Designing a nanobody against a Pseudooceanicola DUF6455 protein

The target is a DUF6455 domain-containing protein from Pseudooceanicola, or possibly one domain of it. The binding site spans two helical stretches and the loops beside them.

Target sequence: MRTLGDTNTHVFLLKRMARATGADLSPMEEAAWSAAVTRCRSCACPGLCEAKLETAERTGDGMSEAPGFCENRDLLRSLRP

Starting nanobody: QVQLVESGGGSVQAGGSLRLSCAASGYIGSITLMAWFRQAPGKGDERVAVIGTRRGRTNYADSVKGRFTISQDNAKNTVYLQMNSLKPEDTALYYCASYIIESPYTLKMNWGQGTQVTVSS

Structure prediction before any mutation:
Amino acid sequence: MRTLGDTNTHVFLLKRMARATGADLSPMEEAAWSAAVTRCRSCACPGLCEAKLETAERTGDGMSEAPGFCENRDLLRSLRP
Amino acid sequence: QVQLVESGGGSVQAGGSLRLSCAASGYIGSITLMAWFRQAPGKGDERVAVIGTRRGRTNYADSVKGRFTISQDNAKNTVYLQMNSLKPEDTALYYCASYIIESPYTLKMNWGQGTQVTVSS
Repeated sequence: MRTLGDTNTHVFLLKRMARATGADLSPMEEAAWSAAVTRCRSCACPGLCEAKLETAERTGDGMSEAPGFCENRDLLRSLRP
Repeated sequence: QVQLVESGGGSVQAGGSLRLSCAASGYIGSITLMAWFRQAPGKGDERVAVIGTRRGRTNYADSVKGRFTISQDNAKNTVYLQMNSLKPEDTALYYCASYIIESPYTLKMNWGQGTQVTVSS
């Protein structure tokens, strides 16, 4: 039985991904945010997600979009100005 | 089955205005976000505007700020895009997307077919 990842960990990862991709979370409502965090908690590769975030944050270059494995890729794209 | 139907496109001279509509139907659950995208010939998609359906908070692409306004009529599950001071660069297929929460694990994105906007100089 597969368990979901830790909630606080994935809230942080999702916020970091939003920052890295330039997504503006202000239109997000609580129910949508909870669903997006839950999708992030189901990710099979949070370690790869963290590594890509560390690279983007270290270089300051950001990301044009979330990685292809990210369950929230399309959502984040819709929130990017 | 979710349906998004856009309307209001057409041809207009530069400086003119158009108002687009996107009506959503056939969904289970609740819509949480609606967005307008556009695709110009030979270019990738651009997110034009997004609105959160409960609180009405919005975000706009820099290229349209001050000229375009997204709004909604929650009673009719319809979102609008008022486009003023149109430029030839705004010529594109405009289409809407909706985000629907069907369950705690399901945040489903749906697309319309689009409506053409053509701005001539």

Numbering is sequential along each chain and follows no antibody scheme. One side of the target site, Asp24 to Arg39, mixes charged residues with small helical alanines. The other runs from Asp74 to Pro81. The nanobody meets them with its three binding loops, the CDRs, and part of its framework.

Every structure and outcome here reflects a computer prediction, with nothing measured at the bench. Each round modifies the incumbent, the best design so far, and only improvements carry forward.

Problem: What does Tyr99Pro do in CDR3?

Solution: It is predicted to impair binding. Tyr99 touches target Leu75 and hydrogen-bonds to Ser78 and the Asp74 backbone. With proline, the nanobody cannot be placed reliably, perhaps because the aromatic ring is gone or the backbone is constrained.

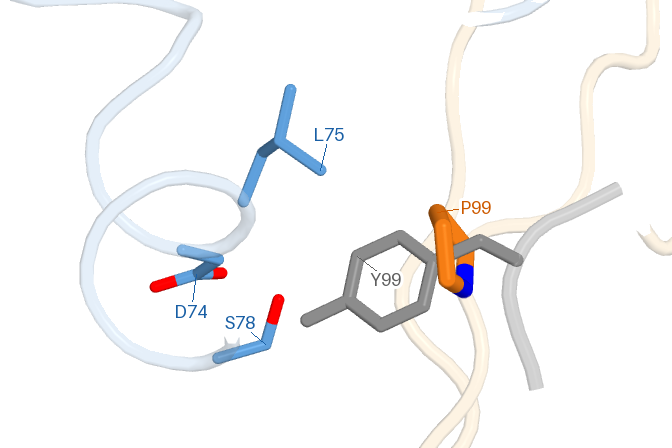
Tyr99Pro, with the old side chain gray, the new one orange, and target Asp74, Leu75 and Ser78 blue. Dashes in these pictures mark polar contacts in a single prediction; the text goes by what most predictions agree on, which may be fewer bonds.

Problem: How does Leu107Val fare in CDR3?

Solution: The modelled interaction gets weaker. Leu107 rests against target Arg39, whereas the valine variant has no dependable placement. The shorter side chain may not reach far enough.

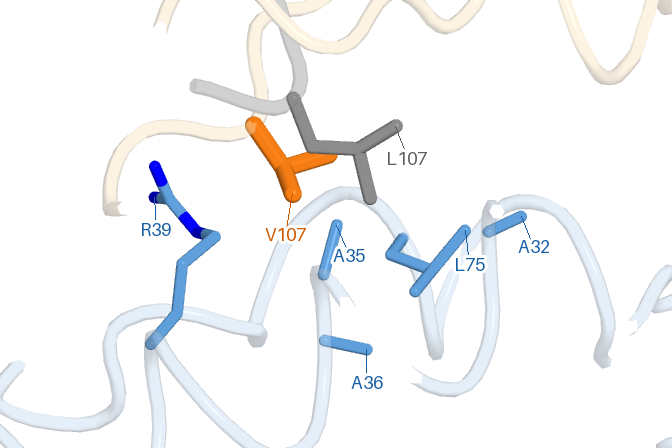
Leu107Val overlaid on the earlier pose, near target Ala36 and Arg39.

Problem: What about Tyr99Phe in CDR3?

Solution: This is expected to enhance affinity, and it joins the incumbent. Removing the hydroxyl costs the hydrogen bonds, but the ring lies against target Asp74, Leu75 and Ser78. Nonpolar contact seems to matter more here.

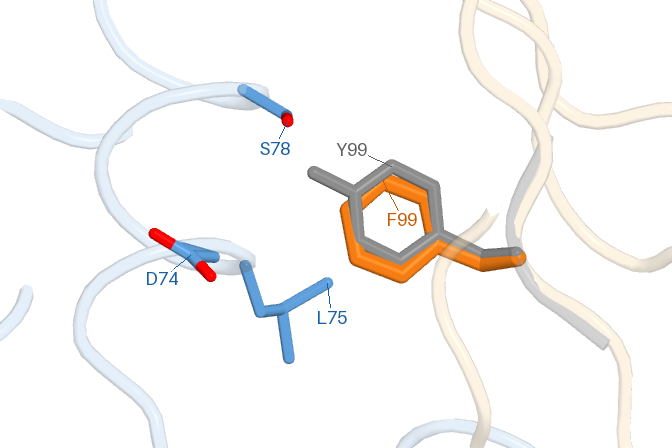
Tyr99Phe beside target Asp74, Leu75 and Ser78.

Problem: What follows from Ile28Thr in CDR1?

Solution: Predicted binding is about the same, so Ile28 stays. Neither residue touches the target consistently, which probably explains the indifference to polarity.

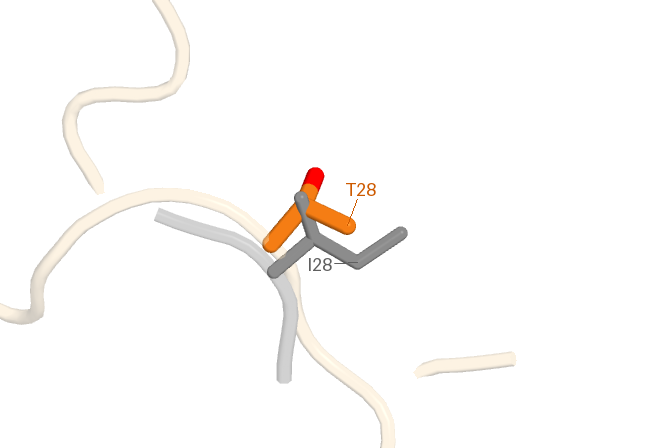
Ile28Thr, with no target residue close enough to show.

Problem: How does Ile101Val play out in CDR3?

Solution: Expected affinity hardly changes, and Ile101 remains. Both side chains touch target Ala31 and Ala32, so one carbon fewer appears tolerable. Binder Leu107 also gains contact with target Ala36.

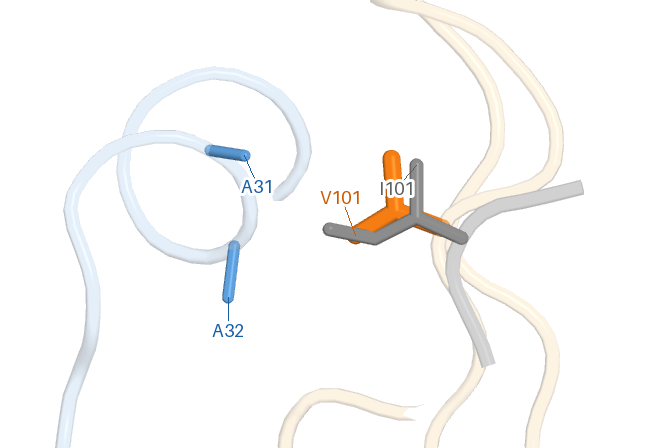
Ile101Val beside target Ala31 and Ala32.

Problem: And Ile101Phe at the same position?

Solution: The variant is predicted to bind far more weakly. Isoleucine's fit against target Ala31 and Ala32 gives way to an uncertain complex. A rigid ring may be too bulky so close to the helix.

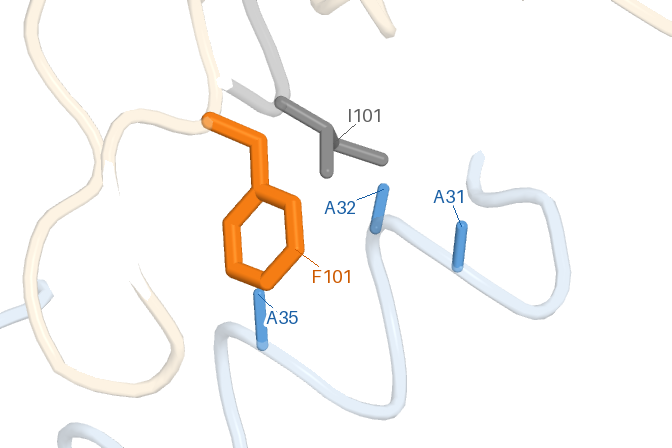
Ile101Phe near target Ala31, Ala32 and Ala35.

Problem: What happens with Leu33Phe, Asn59Gln and Tyr105Leu, one in each CDR?

Solution: Together they are expected to reduce affinity sharply. In the incumbent, Leu33 touches target Pro27, Asn59 hydrogen-bonds to target Asp24, and Tyr105 meets target Thr38. The variant has no reliable arrangement, and this round cannot apportion blame.

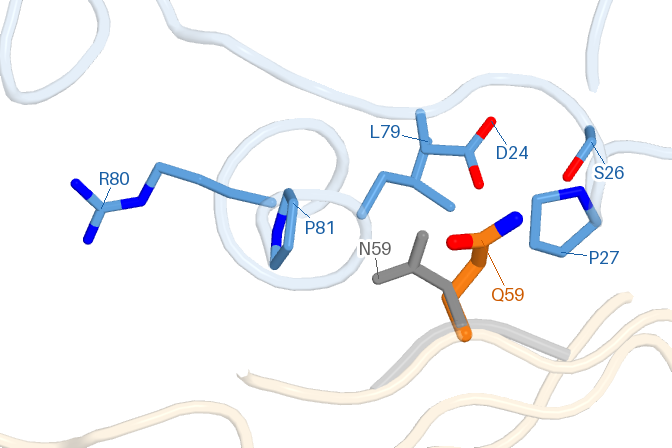
Asn59Gln overlaid on the earlier pose, near target Asp24 and Pro81.

Problem: What does Arg54His do in CDR2?

Solution: The modelled interaction holds about level, so Arg54 stays. Histidine keeps the contact and backbone hydrogen bond with target Glu29 and adds another hydrogen bond to it. An extra bond need not bring a net gain.

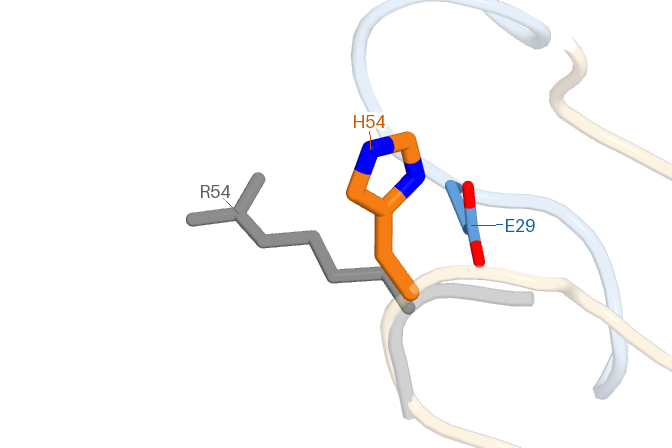
Arg54His beside target Glu29.

Problem: How does Leu107Lys fare in CDR3?

Solution: It is predicted to impair binding severely. Leu107 lies against target Arg39 and makes a backbone hydrogen bond to it, while lysine leaves the docking uncertain. A positive charge beside arginine is a plausible cause.

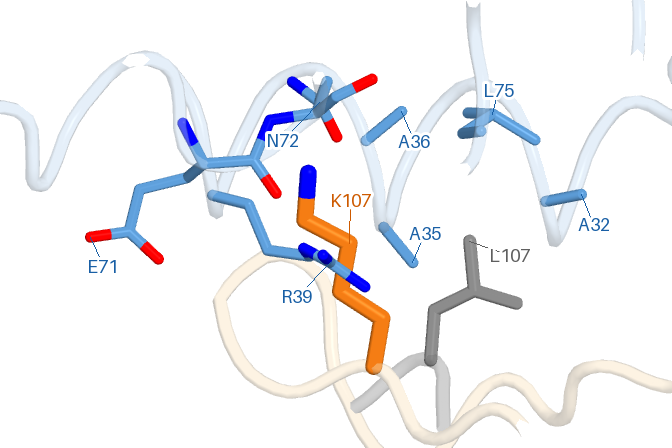
Leu107Lys overlaid on the earlier pose, near target Ala36, Arg39 and Leu75.

Problem: What comes of Arg55Tyr in CDR2?

Solution: The nanobody is predicted to bind more tightly and becomes the incumbent. Arginine only grazes target Glu29 and Glu30, whereas tyrosine settles against Glu29, perhaps helped by its broad ring. Binder Thr32 gains contact with that glutamate and binder Arg57 hydrogen-bonds to the target's Ser26 backbone, though binder Arg54 loses its backbone bond to Glu29.

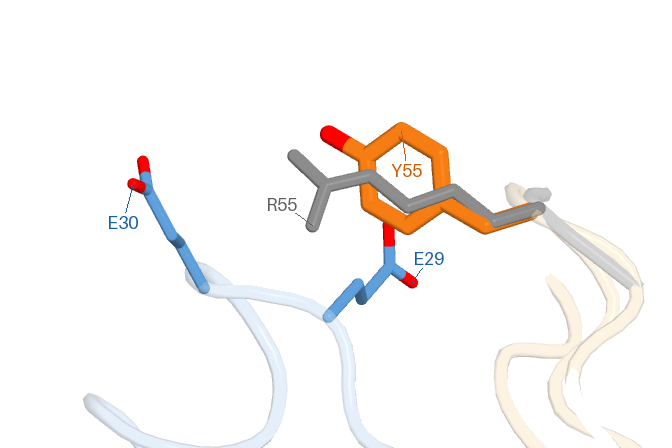
Arg55Tyr beside target Glu29 and Glu30.

Problem: What is the effect of Asn59Lys in CDR2?

Solution: The modelled interaction gets much weaker. Asn59 hydrogen-bonds to target Asp24 and touches Pro81, but no trustworthy complex emerges with lysine. Although its charge complements aspartate, it may be too long for this spot.

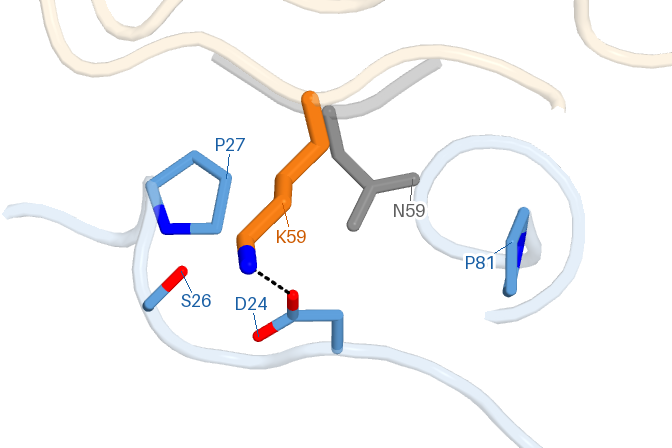
Asn59Lys near target Asp24, Ser26 and Pro81.

Problem: What does CDR1's Leu33Phe do alone?

Solution: It is expected to reduce affinity greatly. Leu33 fits against target Pro27 and Leu79, and phenylalanine leaves the binding mode unresolved, possibly through crowding. This substitution could account for the earlier triple's result, though that does not clear its companions.

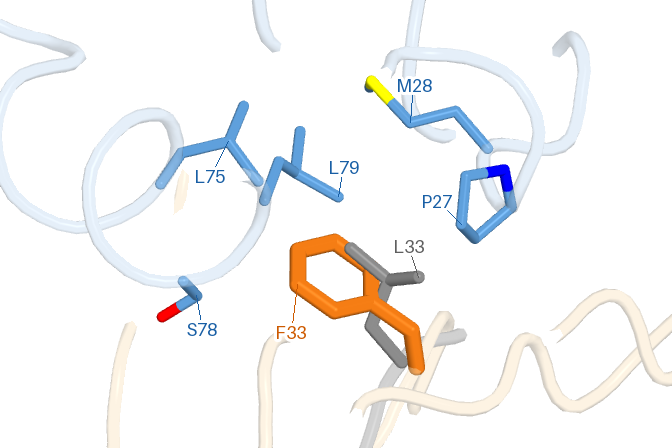
Leu33Phe overlaid on the earlier pose, near target Pro27 and Leu79.

Problem: How do Ile101Leu and Met109Arg fare together in CDR3?

Solution: The pair is predicted to improve binding, and both carry forward. Leu101 keeps contact with target Ala31 but gives up Ala32. Arg109 touches target Asp74, as methionine does, and adds a salt bridge. That charge pairing is an appealing explanation, but neither substitution is tested alone.

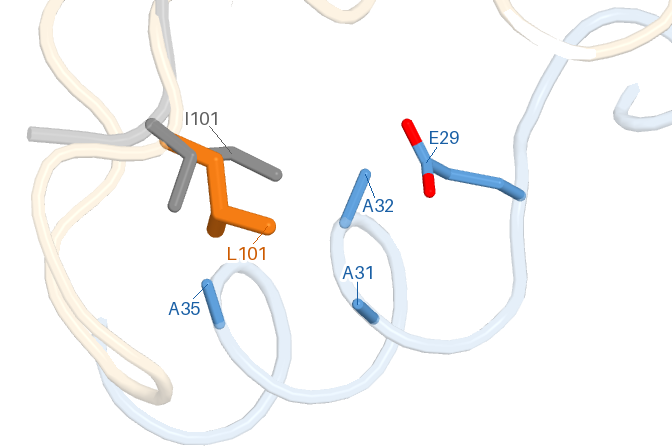
Ile101Leu near target Ala31 and Ala32.

Problem: What about Arg54Tyr in CDR2 with Leu107Glu in CDR3?

Solution: This variant is predicted to bind much more weakly. In the incumbent, Arg54 touches target Glu29, and Leu107 meets target Ala36 and Arg39. The new contacts cannot be assigned reliably. Burying a charge beside alanine may be costly, although Arg54Tyr could also contribute.

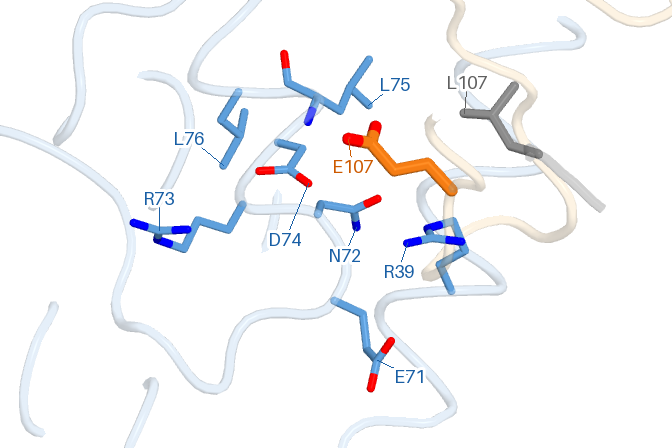
Leu107Glu overlaid on the earlier pose, near target Arg39, Glu71 and Asp74.

Problem: What happens with Thr32Val and Met34Val in CDR1, plus Ile100Thr in CDR3?

Solution: The modelled interaction gets stronger, and all three enter the incumbent. Val32 loses threonine's hydrogen bond to target Glu29 but still touches Glu29 and Ala32. Binder positions 34 and 100 make no lasting target contact before or after. Elsewhere, binder Arg47 and Leu107 gain contact with target Arg80 and Ala35 respectively, while binder Trp111 leaves target Asp74. These shifts neither clearly explain the gain nor single out a substitution.

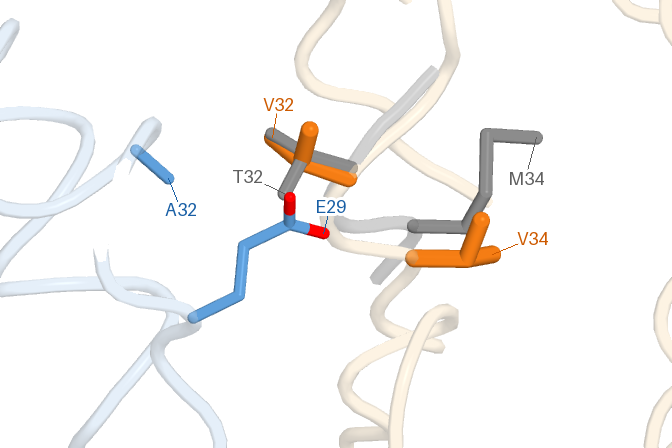
Thr32Val and Met34Val with target Glu29 and Ala32.

Problem: What does Tyr105Lys do in CDR3?

Solution: It is expected to reduce affinity. Tyrosine leans on target Thr38, whereas lysine only brushes Ala35 and Thr38, suggesting that the ring supplies useful surface. Among other shifts, binder Arg54 gains a salt bridge to target Glu29, while binder Tyr55 loses its contact there.

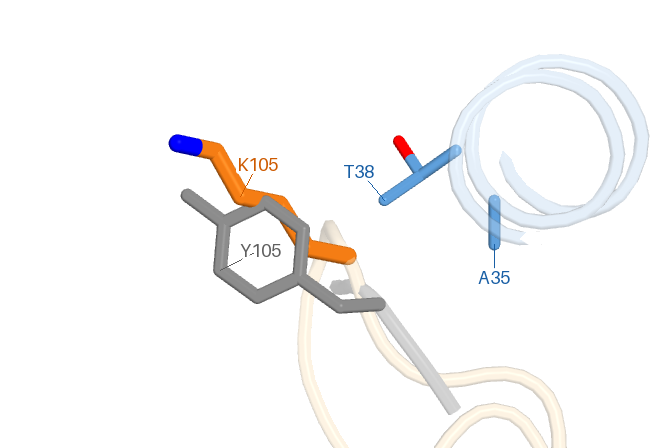
Tyr105Lys near target Ala35 and Thr38.

Problem: How do Leu101Gly and Leu107Ile play out in CDR3?

Solution: They are predicted to impair binding greatly. Leu101 covers target Ala31, and Leu107 spans target Ala35, Ala36 and Arg39. The variant finds no convincing position. Glycine removes a side chain and isoleucine moves a branch toward the backbone, and either could spoil the fit.

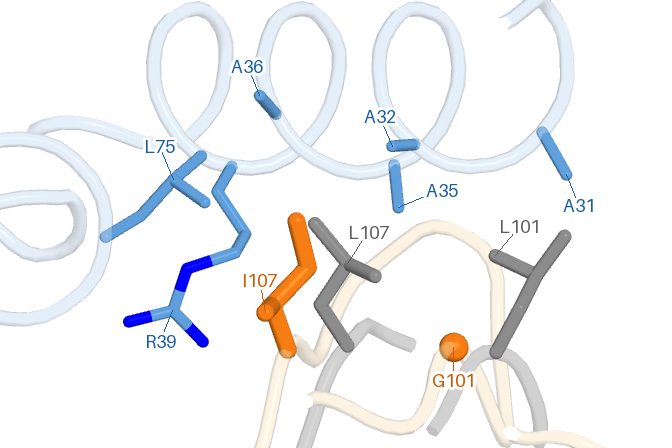
Leu101Gly and Leu107Ile near target Ala31, Ala35, Ala36 and Arg39.

The best design overall carries Thr32Val, Met34Val, Arg55Tyr, Tyr99Phe, Ile100Thr, Ile101Leu and Met109Arg. It is predicted to bind far more tightly than the starting nanobody, with a confidently modelled interface.

Final sequence: QVQLVESGGGSVQAGGSLRLSCAASGYIGSIVLVAWFRQAPGKGDERVAVIGTRYGRTNYADSVKGRFTISQDNAKNTVYLQMNSLKPEDTALYYCASFTLESPYTLKRNWGQGTQVTVSS

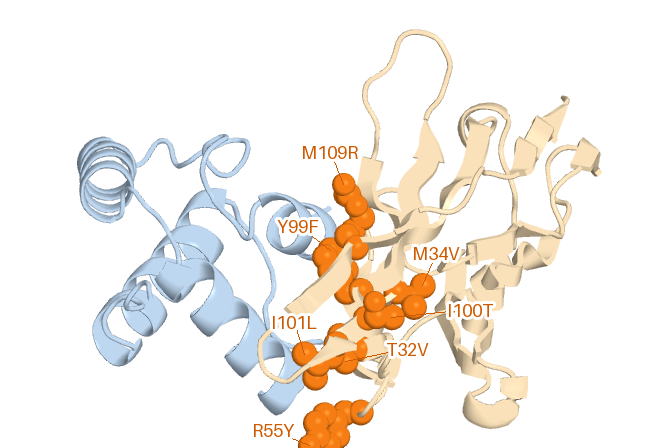
The final complex, with the target pale blue, the binder pale orange and side chains that differ from the start as orange spheres.

So what does this target want? Along its alanine-rich helix, the predictions favor medium-sized nonpolar side chains on the binder: leucine at 107, and isoleucine, valine or leucine at 101, with Tyr105 against target Thr38. On the other helix they favor Phe99 over target Asp74 and Leu75. The best design also pairs Arg109 with target Asp74, while framework Phe37, Asp45 and Arg47 cover the target around Arg77 and Ser78.

At the target's loops, the predictions favor Leu33 against target Pro27 and Leu79, the short, polar Asn59 at target Asp24, and Tyr55 at target Glu29, where binder Val32 and Arg54 also sit. They argue against proline at binder position 99, phenylalanine at 33 or 101, valine at 107, and lysine at 59, 105 or 107. Despite the site's many charges, a close fit appears to count for more than simply placing an opposite charge nearby.